# Reshaping a nanobody against a bacterial NAD(P)H dehydrogenase

The target, an NAD(P)H dehydrogenase from Pseudomonadota (possibly one domain of it): MSKVLILYAHPAAELSRTNRLMLEAAARLPEVTVHDLYEHYPDFHIDVEHEQQLLSQAELVVMQHPIHWYSMPALQKEWLDRVLARGWAFGHDGHALEGKRFWLVASTGGETASYQATGRHGHPFADFLPPYQQTARLCGMQWVEPLILHGAHHVPPVEFQRHVERYLEGLQA

The starting nanobody: DVQLQESGGGLVQAGGSLRLSCAASGSALSDYRVGWWRQAPGKEREFVARIDIFGEIALADSVKGRFTISIDSAENTLALQMNRLKPEDTAVYYCFALEDVQYWGQGTQVTVSS

Structure prediction before any mutation:
């Protein structure tokens, strides 16, 4: 089993039962580290060296968060800006992440159907992925097909169970 | 998609040089993050060198000053010039190209005898 780092970024004001159950299941797996960014850095003061040490040990880097404003929550973006430094993660001599796998695990409030040209959000959800894909590419990481839970506030229990199974399969791949 | 084919491996004495080549078809190498990894018997695959999409180069510490990586756009080939080779450089060398997924060649054996 590969060493896995889950960067969990859910703002403290948004309690998510679905994510809590997913993270509890993930934490039981060997070689999985669940790293809750909002719990660890509520003041946005990121210890870059510590985060880089965690990344160095991982073979699979998972970004797990709700979609906010068609992107990641603010602390996840701050983390990327501070931790993925030129000369370490990318650029001249920056190869620390080379060859690792990158996996987006995200949730939306909107249903699948609302993410279409004719739907409320006007685009297929895949149209919002290029910033993540390019970040992975720039750092030399391999892009893993994202796992997205649409309509997270109203997901039926059977569908959520299937989602958790896919999540655990992806963590162990 | 891009298809990659390595060549130029072989047996060389310590202190010698080899030039590996990786020919690409299907797409221009200059549009990809490209580079080389190596794998010695019984060991994990190890990063060697790469050129990113902006042309910026990174080399593993173990090969800095000895290895040089370059792209020949006219021939659509990636090269790894390996100088002052050591027995520790013995491995199968794989070229790679990365966009969303990583494409690999089949590998070429480099053996450095003492």
């Amino acid at each position: 089993m590969s060493k896995v780092l889950i960067l969990y970024a859910h703002p403290a004001a948004e309690l998510s039962r679905t994510n809590r159950l997913m993270l509890e299941a993930a934490a039981r797996l060997p070689e999985v580290t669940v790293h809750d960014l909002y719990e660890h850095y509520p003041d946005f003061h990121i210890d870059v060296e510590h985060e880089q040490q965690l990344l160095s040990q991982a073979e699979l880097v998972v970004m797990q968060h709700p979609i906010h404003w068609y992107s990641m929550p603010a602390l996840q973006k701050e983390w990327l800006d501070r931790v993925l430094a030129r000369g370490w993660a990318f650029g001249h001599d920056g190869h620390a992440l080379e060859g690792k796998r990158f996996w987006l695990v995200a949730s939306t409030g909107g249903e699948t159907a609302s993410y279409q040209a004719t739907g409320r959000h006007g685009h297929p959800f895949a149209d919002f992925l290029p910033p993540y894909q390019q970040t992975a590419r720039l750092c030399g990481m391999q892009w893993v097909e994202p796992l997205i839970l649409h309509g997270a506030h109203h997901v039926p229990p059977v569908e959520f169970q299937r989602h958790v199974e896919r999540y655990l399969e992806g963590l162990q791949a | 998609d891009v298809q990659l084919q390595e060549s130029g491996g072989g047996l060389v004495q310590a202190g010698g040089s080899l030039r590996l080549s990786c020919a690409a078809s299907g797409s221009a190498l200059s549009d990809y993050r490209v580079g080389w990894w190596r794998q010695a018997p019984g060991k994990e695959r190890e990063f060697v060198a790469r050129i990113d999409i902006f042309g910026e180069i990174a080399l593993a510490d173990s090969v800095k000053g000895r290895f040089t990586i370059s792209i020949d756009s006219a021939e659509n080939t990636l090269a790894l010039q390996m100088n002052r080779l050591k027995p520790e450089d013995t491995a199968v060398y794989y070229c790679f190209a990365l966009e969303d997924v990583q494409y690999w060649g089949q590998g070429t054996q480099v053996t450095v005898s003492s």

The site spans the target's loop residues from R86 to G99 and a second patch where a helix carrying R137 and L138 runs into G140 and Q142. All structures and outcomes here are model predictions, not experimental results.

Numbering is sequential along each chain rather than by an antibody scheme. Every change is to the binder, and each mutant is built on and compared with the working design, the best one so far.

## CDR2 and the target loop

The first mutant is D52L/L59Q/Q102Y. Binder D52 and L59 graze target G91 and H95, respectively, while binder Q102 hydrogen-bonds to target Q142. Modelled in complex, this is seemingly a much weaker binder. It has no reliable placement, and the modest original contacts don't explain why.

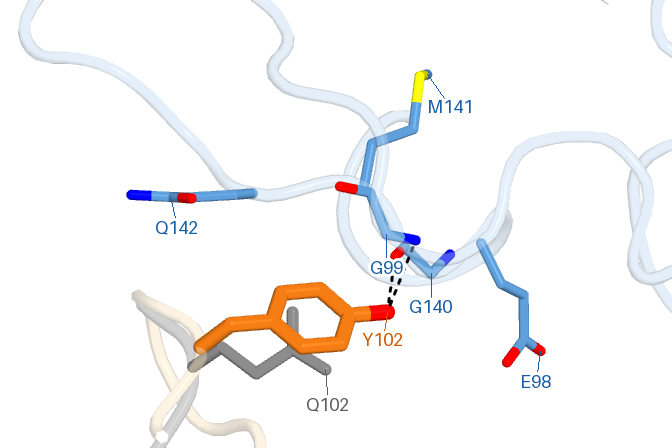
Q102Y near target G99, G140 and Q142, with the old side chain gray, the new one orange and target residues blue. These views use one predicted model apiece and draw its polar contacts as dashes; the text follows the consensus of the predictions, so the two can differ.

Next comes R50L/E56Q/D100M. Binder R50 hydrogen-bonds to the backbone of target G91 and G94 and forms a salt bridge with E98. Binder E56 pairs with target R86, and D100 has no steady partner. Computed binding is far weaker, with no convincing pose. Removing charges that complement the target is a likely cause.

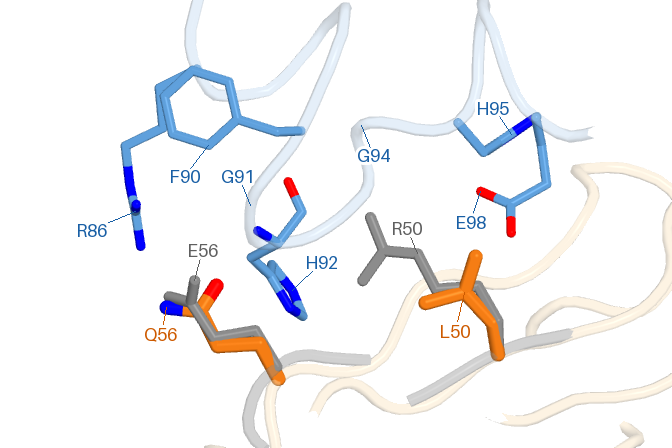
R50L and E56Q, overlaid on the earlier pose, near target R86, G91 and E98.

In I57G/L59D/F96L, the main contact belongs to binder I57, whose backbone hydrogen-bonds to target H92 and D93. Binder L59 brushes target H95, and F96 has no lasting contact. Relative to the working design, the predicted association weakens sharply. The model cannot settle on a complex, perhaps because glycine loosens the bonded backbone or aspartate repels target D93.

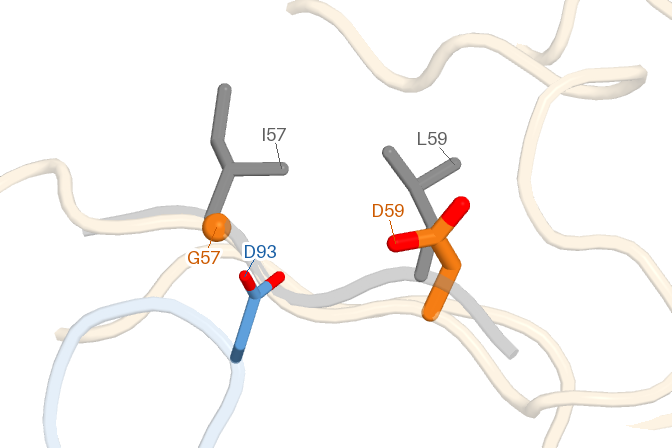
I57G and L59D beside target D93.

## Around target E98

R33N/A58R/E99Y replaces binder R33, which pairs with target E98 and hydrogen-bonds to the L138 backbone. Binder A58 rests against target D93 and H95, and binder E99 against target R137. Predicted binding heads steeply downward, leaving no trustworthy pose. Asparagine may be too short to span R33's partners, and arginine may crowd alanine's spot.

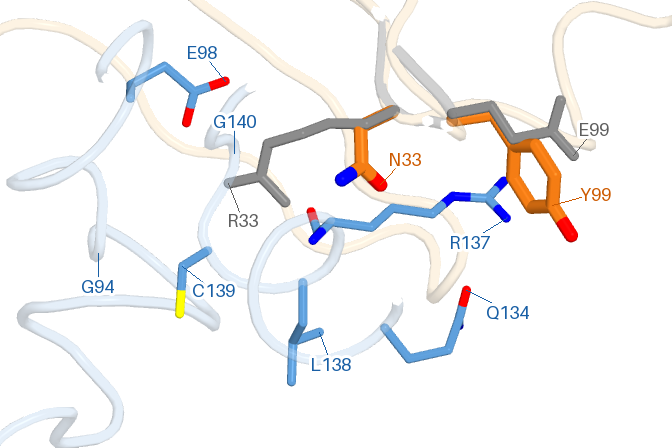
E99Y and R33N, overlaid on the earlier pose, near target E98, R137 and L138.

R50V/L59G/F96R swaps out the binder's loop-gripping R50, lightly touching L59 and unengaged F96. The combination disfavors binding in the model. V50 merely leans on target E98, G59 still grazes H95, and R96 forms a new salt bridge with E98. That may partly compensate, but R50's bonds to the target backbone go unreplaced.

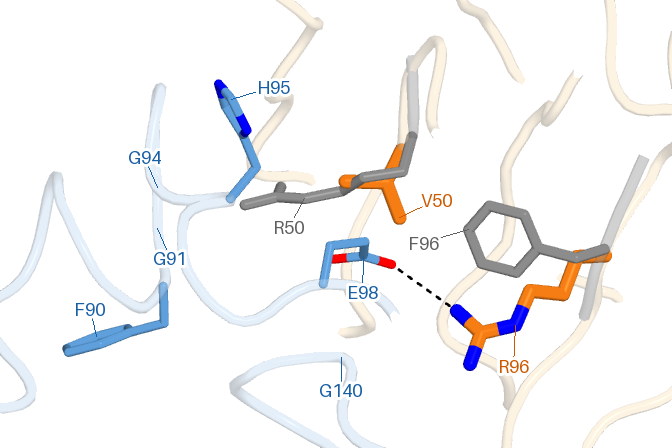
R50V and F96R near target G91, G94 and E98.

R33I/R50L/L59H changes both binder arginines that pair with target E98, plus L59 beside target H95. The mutant shows far poorer predicted binding and no dependable pose. Hydrophobic side chains probably leave the glutamate and nearby backbone without polar partners.

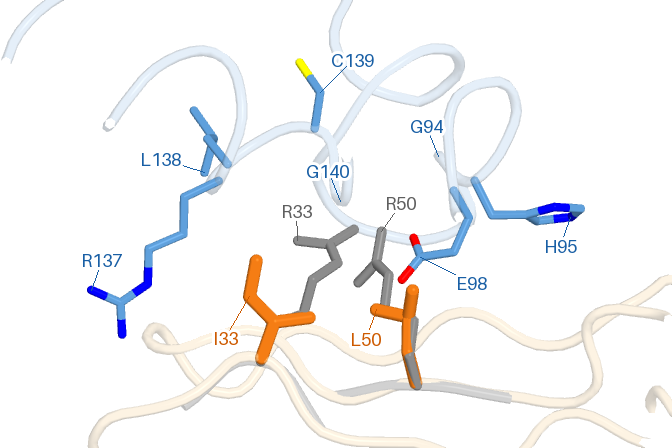
R33I and R50L, overlaid on the earlier pose, around target E98.

R33Y/F54M/L59T alters binder R33, the partner of target E98 and L138; F54, which lies against target L138; and L59, at the edge of target H95. Modelled with the target, it is seemingly a stronger binder and becomes the working design.

Y33 hydrogen-bonds to target E98 and lies along C139 and G140, M54 only skims L138, and T59's backbone bonds to D93. Binder W37 and E56 gain hydrogen bonds to target E98 and H92, and binder I53 meets L138. These gains may outweigh the loss of both arginine salt bridges to E98, though no single change can take the credit.

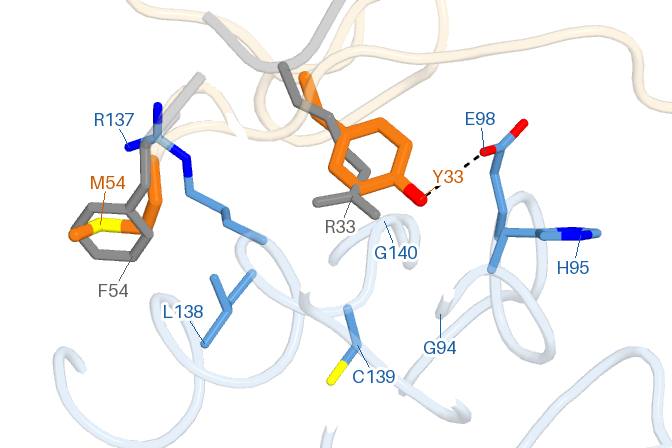
R33Y and F54M near target E98, L138 and G140.

## The flanks of CDR2 and CDR3

I57P/F96N/V101G changes binder I57, backbone-bonded to target H92 and D93; F96, now against target E98; and V101, just reaching target Q142. The computed result is much weaker binding. P57 keeps the D93 bond but loses the one to H92, while N96 and G101 touch nothing steadily. Proline's missing backbone NH and the reduced packing could both contribute.

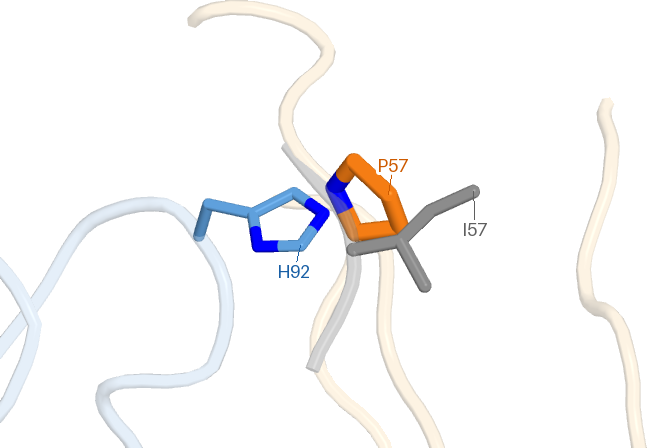
I57P beside target H92.

In E56N/F96L/L98W, binder E56 starts out paired with target R86, and F96 sits against target E98. Binder L98 lies across target G140, M141 and Q142. The predicted association is greatly weakened, and no clear pose emerges. Asparagine cannot keep the salt bridge, and tryptophan may be too bulky for leucine's place.

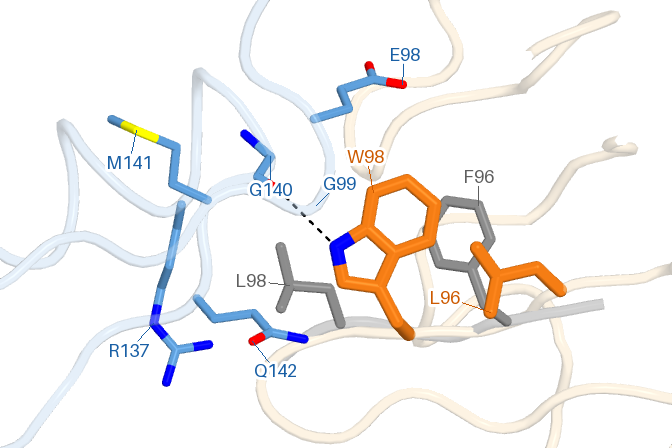
L98W and F96L near target E98, G140 and Q142.

I53T/F96I/V101E replaces hydrophobic binder residues touching target L138, E98 and, faintly, Q142, in that order. Predicted binding moves strongly downward. With no credible complex the cause is uncertain, but F96, which has made no hydrogen bonds, may help shape the binding surface.

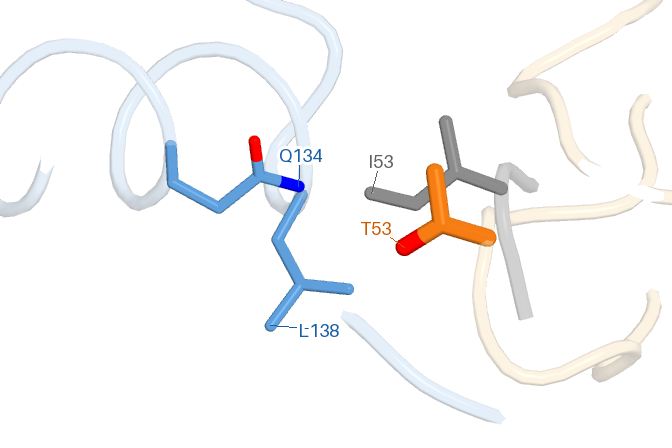
I53T near target Q134 and L138.

Y32R/R50S/I57V changes binder Y32, which grazes target R137, along with R50 and I57, both hydrogen-bonded to the target loop. The set is predicted to disfavor binding heavily, and the pose is unresolved. Serine probably cannot reach the backbone of target G91 and G94 as arginine does.

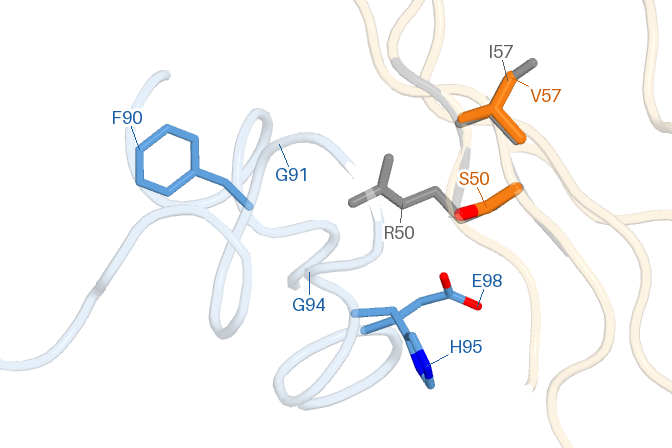
R50S and I57V, overlaid on the earlier pose, near target G91, G94 and H95.

## The target's helix end and Q142

Y33R/I53P/Q102M changes binder Y33, hydrogen-bonded to target E98; I53, against target L138; and Q102, which lies on target Q142 and bonds to it through its backbone. This mutant shows better predicted binding and takes over as the working design.

R33 pairs with target E98 and bonds to the backbone of R137 and L138. P53 has no steady contact, while M102 keeps glutamine's contacts. Binder R50 regains its salt bridge to E98, and binder D100 gains one to R137. This charge pairing plausibly outweighs the hydrogen bonds lost at binder W37, E56 and T59.

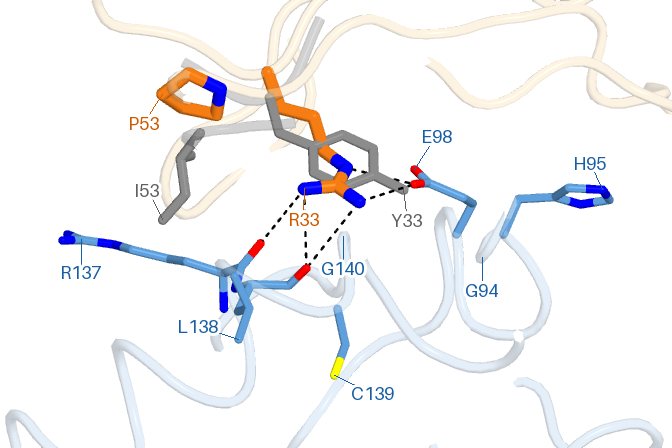
Y33R and I53P near target E98, R137 and L138.

E56Y/E99W/M102Y puts aromatics in place of binder E56, E99 and M102, which contact target R86, R137 and Q142, respectively. In the modelled complex it appears to be a weaker binder. Y56 lies on target G91 and H92, W99 stays against R137, and Y102 bonds to the backbone of target G99 and G140. The likely cost is in salt bridges: the one to target R86 disappears, as does binder D100's to R137.

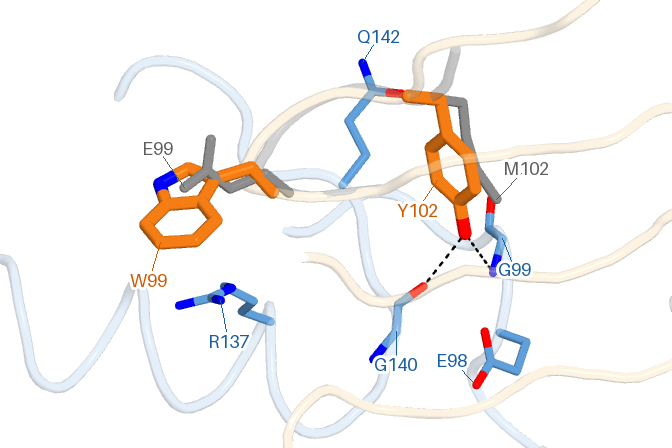
M102Y and E99W near target G99, R137 and Q142.

R50S/L98F/E99L alters binder R50, bonded to the target loop and E98; L98, on target G140 and Q142; and E99, on target R137. Binding is computed to be far weaker, without a believable pose. Losing R50 is again a suspect, although phenylalanine could also crowd the target backbone.

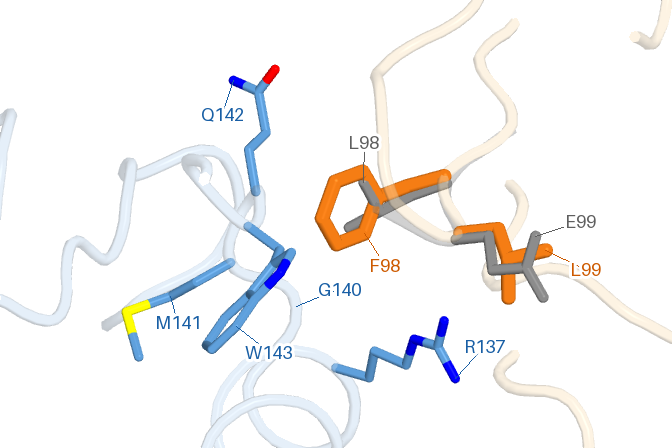
L98F and E99L, overlaid on the earlier pose, near target R137, G140 and Q142.

In M54F/T59L/E99R, binder M54 initially skims target L138, T59 skims D93 and H95, and binder E99 rests on target R137. Relative to the working design, the predicted association strengthens, so all three changes carry forward. F54 has no steady contact, L59 remains peripheral, and R99 lies against target R137 despite their like charges. These contacts don't explain the gain.

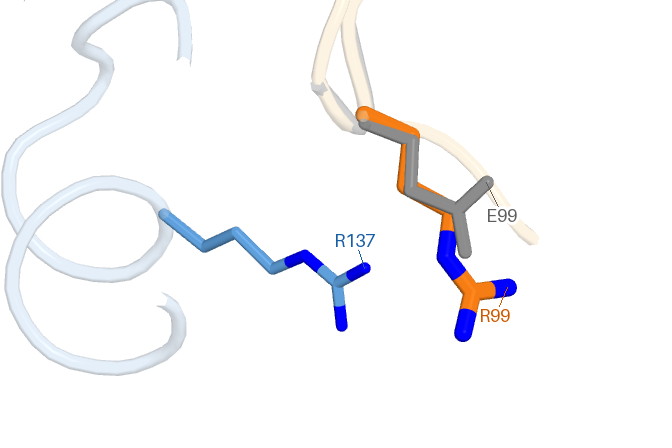
E99R beside target R137.

R33Y/I57L/L59V changes binder R33, which links target E98 to the helix end; I57, backbone-bonded to target H92 and D93; and the peripheral L59. Predicted binding turns sharply downward. L57 keeps its bonds and V59 adds one to target D93, but Y33 lacks the E98 salt bridge and the R137 backbone bond. Tyrosine appeared here in an earlier improvement, where it hydrogen-bonded to E98, so its value probably depends on its neighbors.

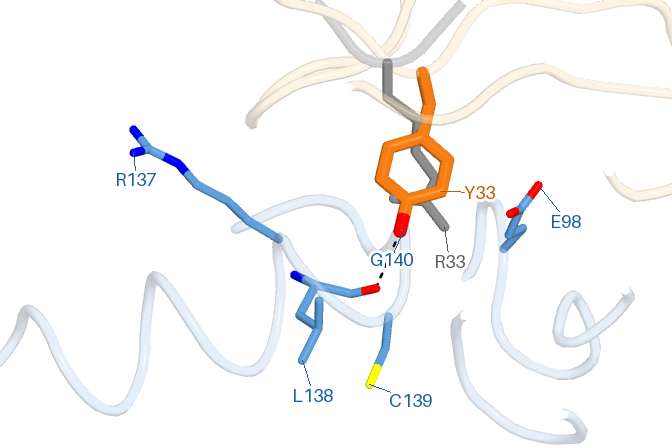
R33Y near target E98, R137 and L138.

R33L/A58R/R99W replaces binder R33 at target E98, A58 against target D93 and H95, and R99 against target R137. The model finds that this strongly disfavors binding and offers no reliable pose. Leucine cannot hydrogen-bond to E98, and arginine may again be too large at binder position 58.

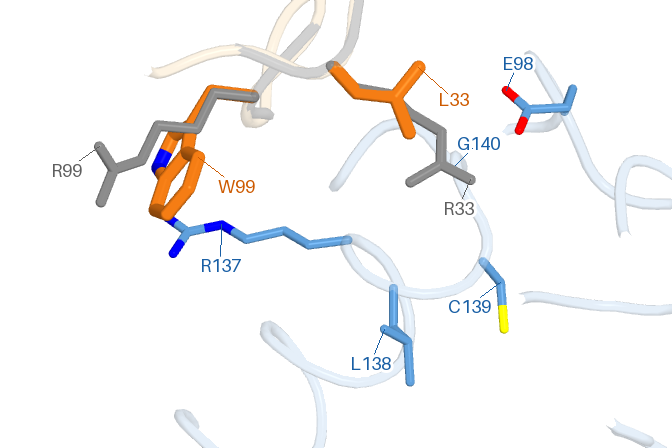
R33L and R99W, overlaid on the earlier pose, near target E98, R137 and L138.

## What this target wants

The best design overall comes from the M54F/T59L/E99R mutant: DVQLQESGGGLVQAGGSLRLSCAASGSALSDYRVGWWRQAPGKEREFVARIDPFGEIALADSVKGRFTISIDSAENTLALQMNRLKPEDTAVYYCFALRDVMYWGQGTQVTVSS

Its net changes from the start are I53P/E99R/Q102M. It is predicted to bind far better, with a confidently modelled interface.

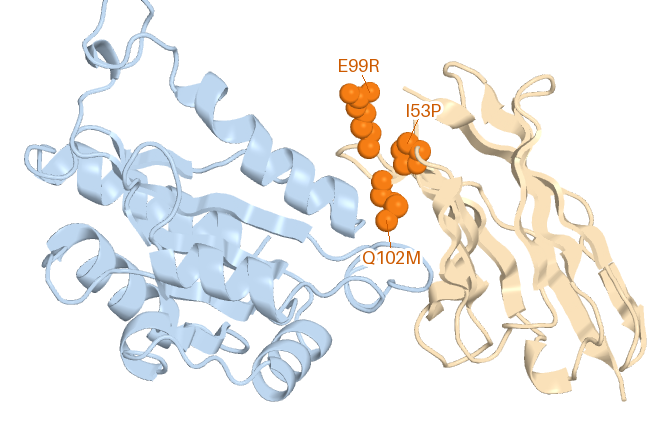
The final complex, with the target pale blue, the binder pale orange and side chains that differ from the start as orange spheres.

The predictions favor long, positive side chains at binder positions 33 and 50, pairing with target E98 and hydrogen-bonding to the surrounding backbone, with binder W37 and F47 packed alongside. Along the target loop, they favor acidic binder E56 opposite R86, basic K64 opposite D93, I57 for backbone bonding and a small A58.

On the other patch, they favor a medium hydrophobic binder L98 over target G140 and Q142, acidic D100 opposite R137, and M102 against Q142. Binder P53 and R99 belong to the best design, but their individual contributions are unknown.

Changes always came in groups, so the cautions are inferences too. The predictions argue against replacing binder R50, E56, I57 or F96, putting aliphatic residues at 33, or adding bulk at 58 or 98. Above all, they favor keeping polar partners around target E98.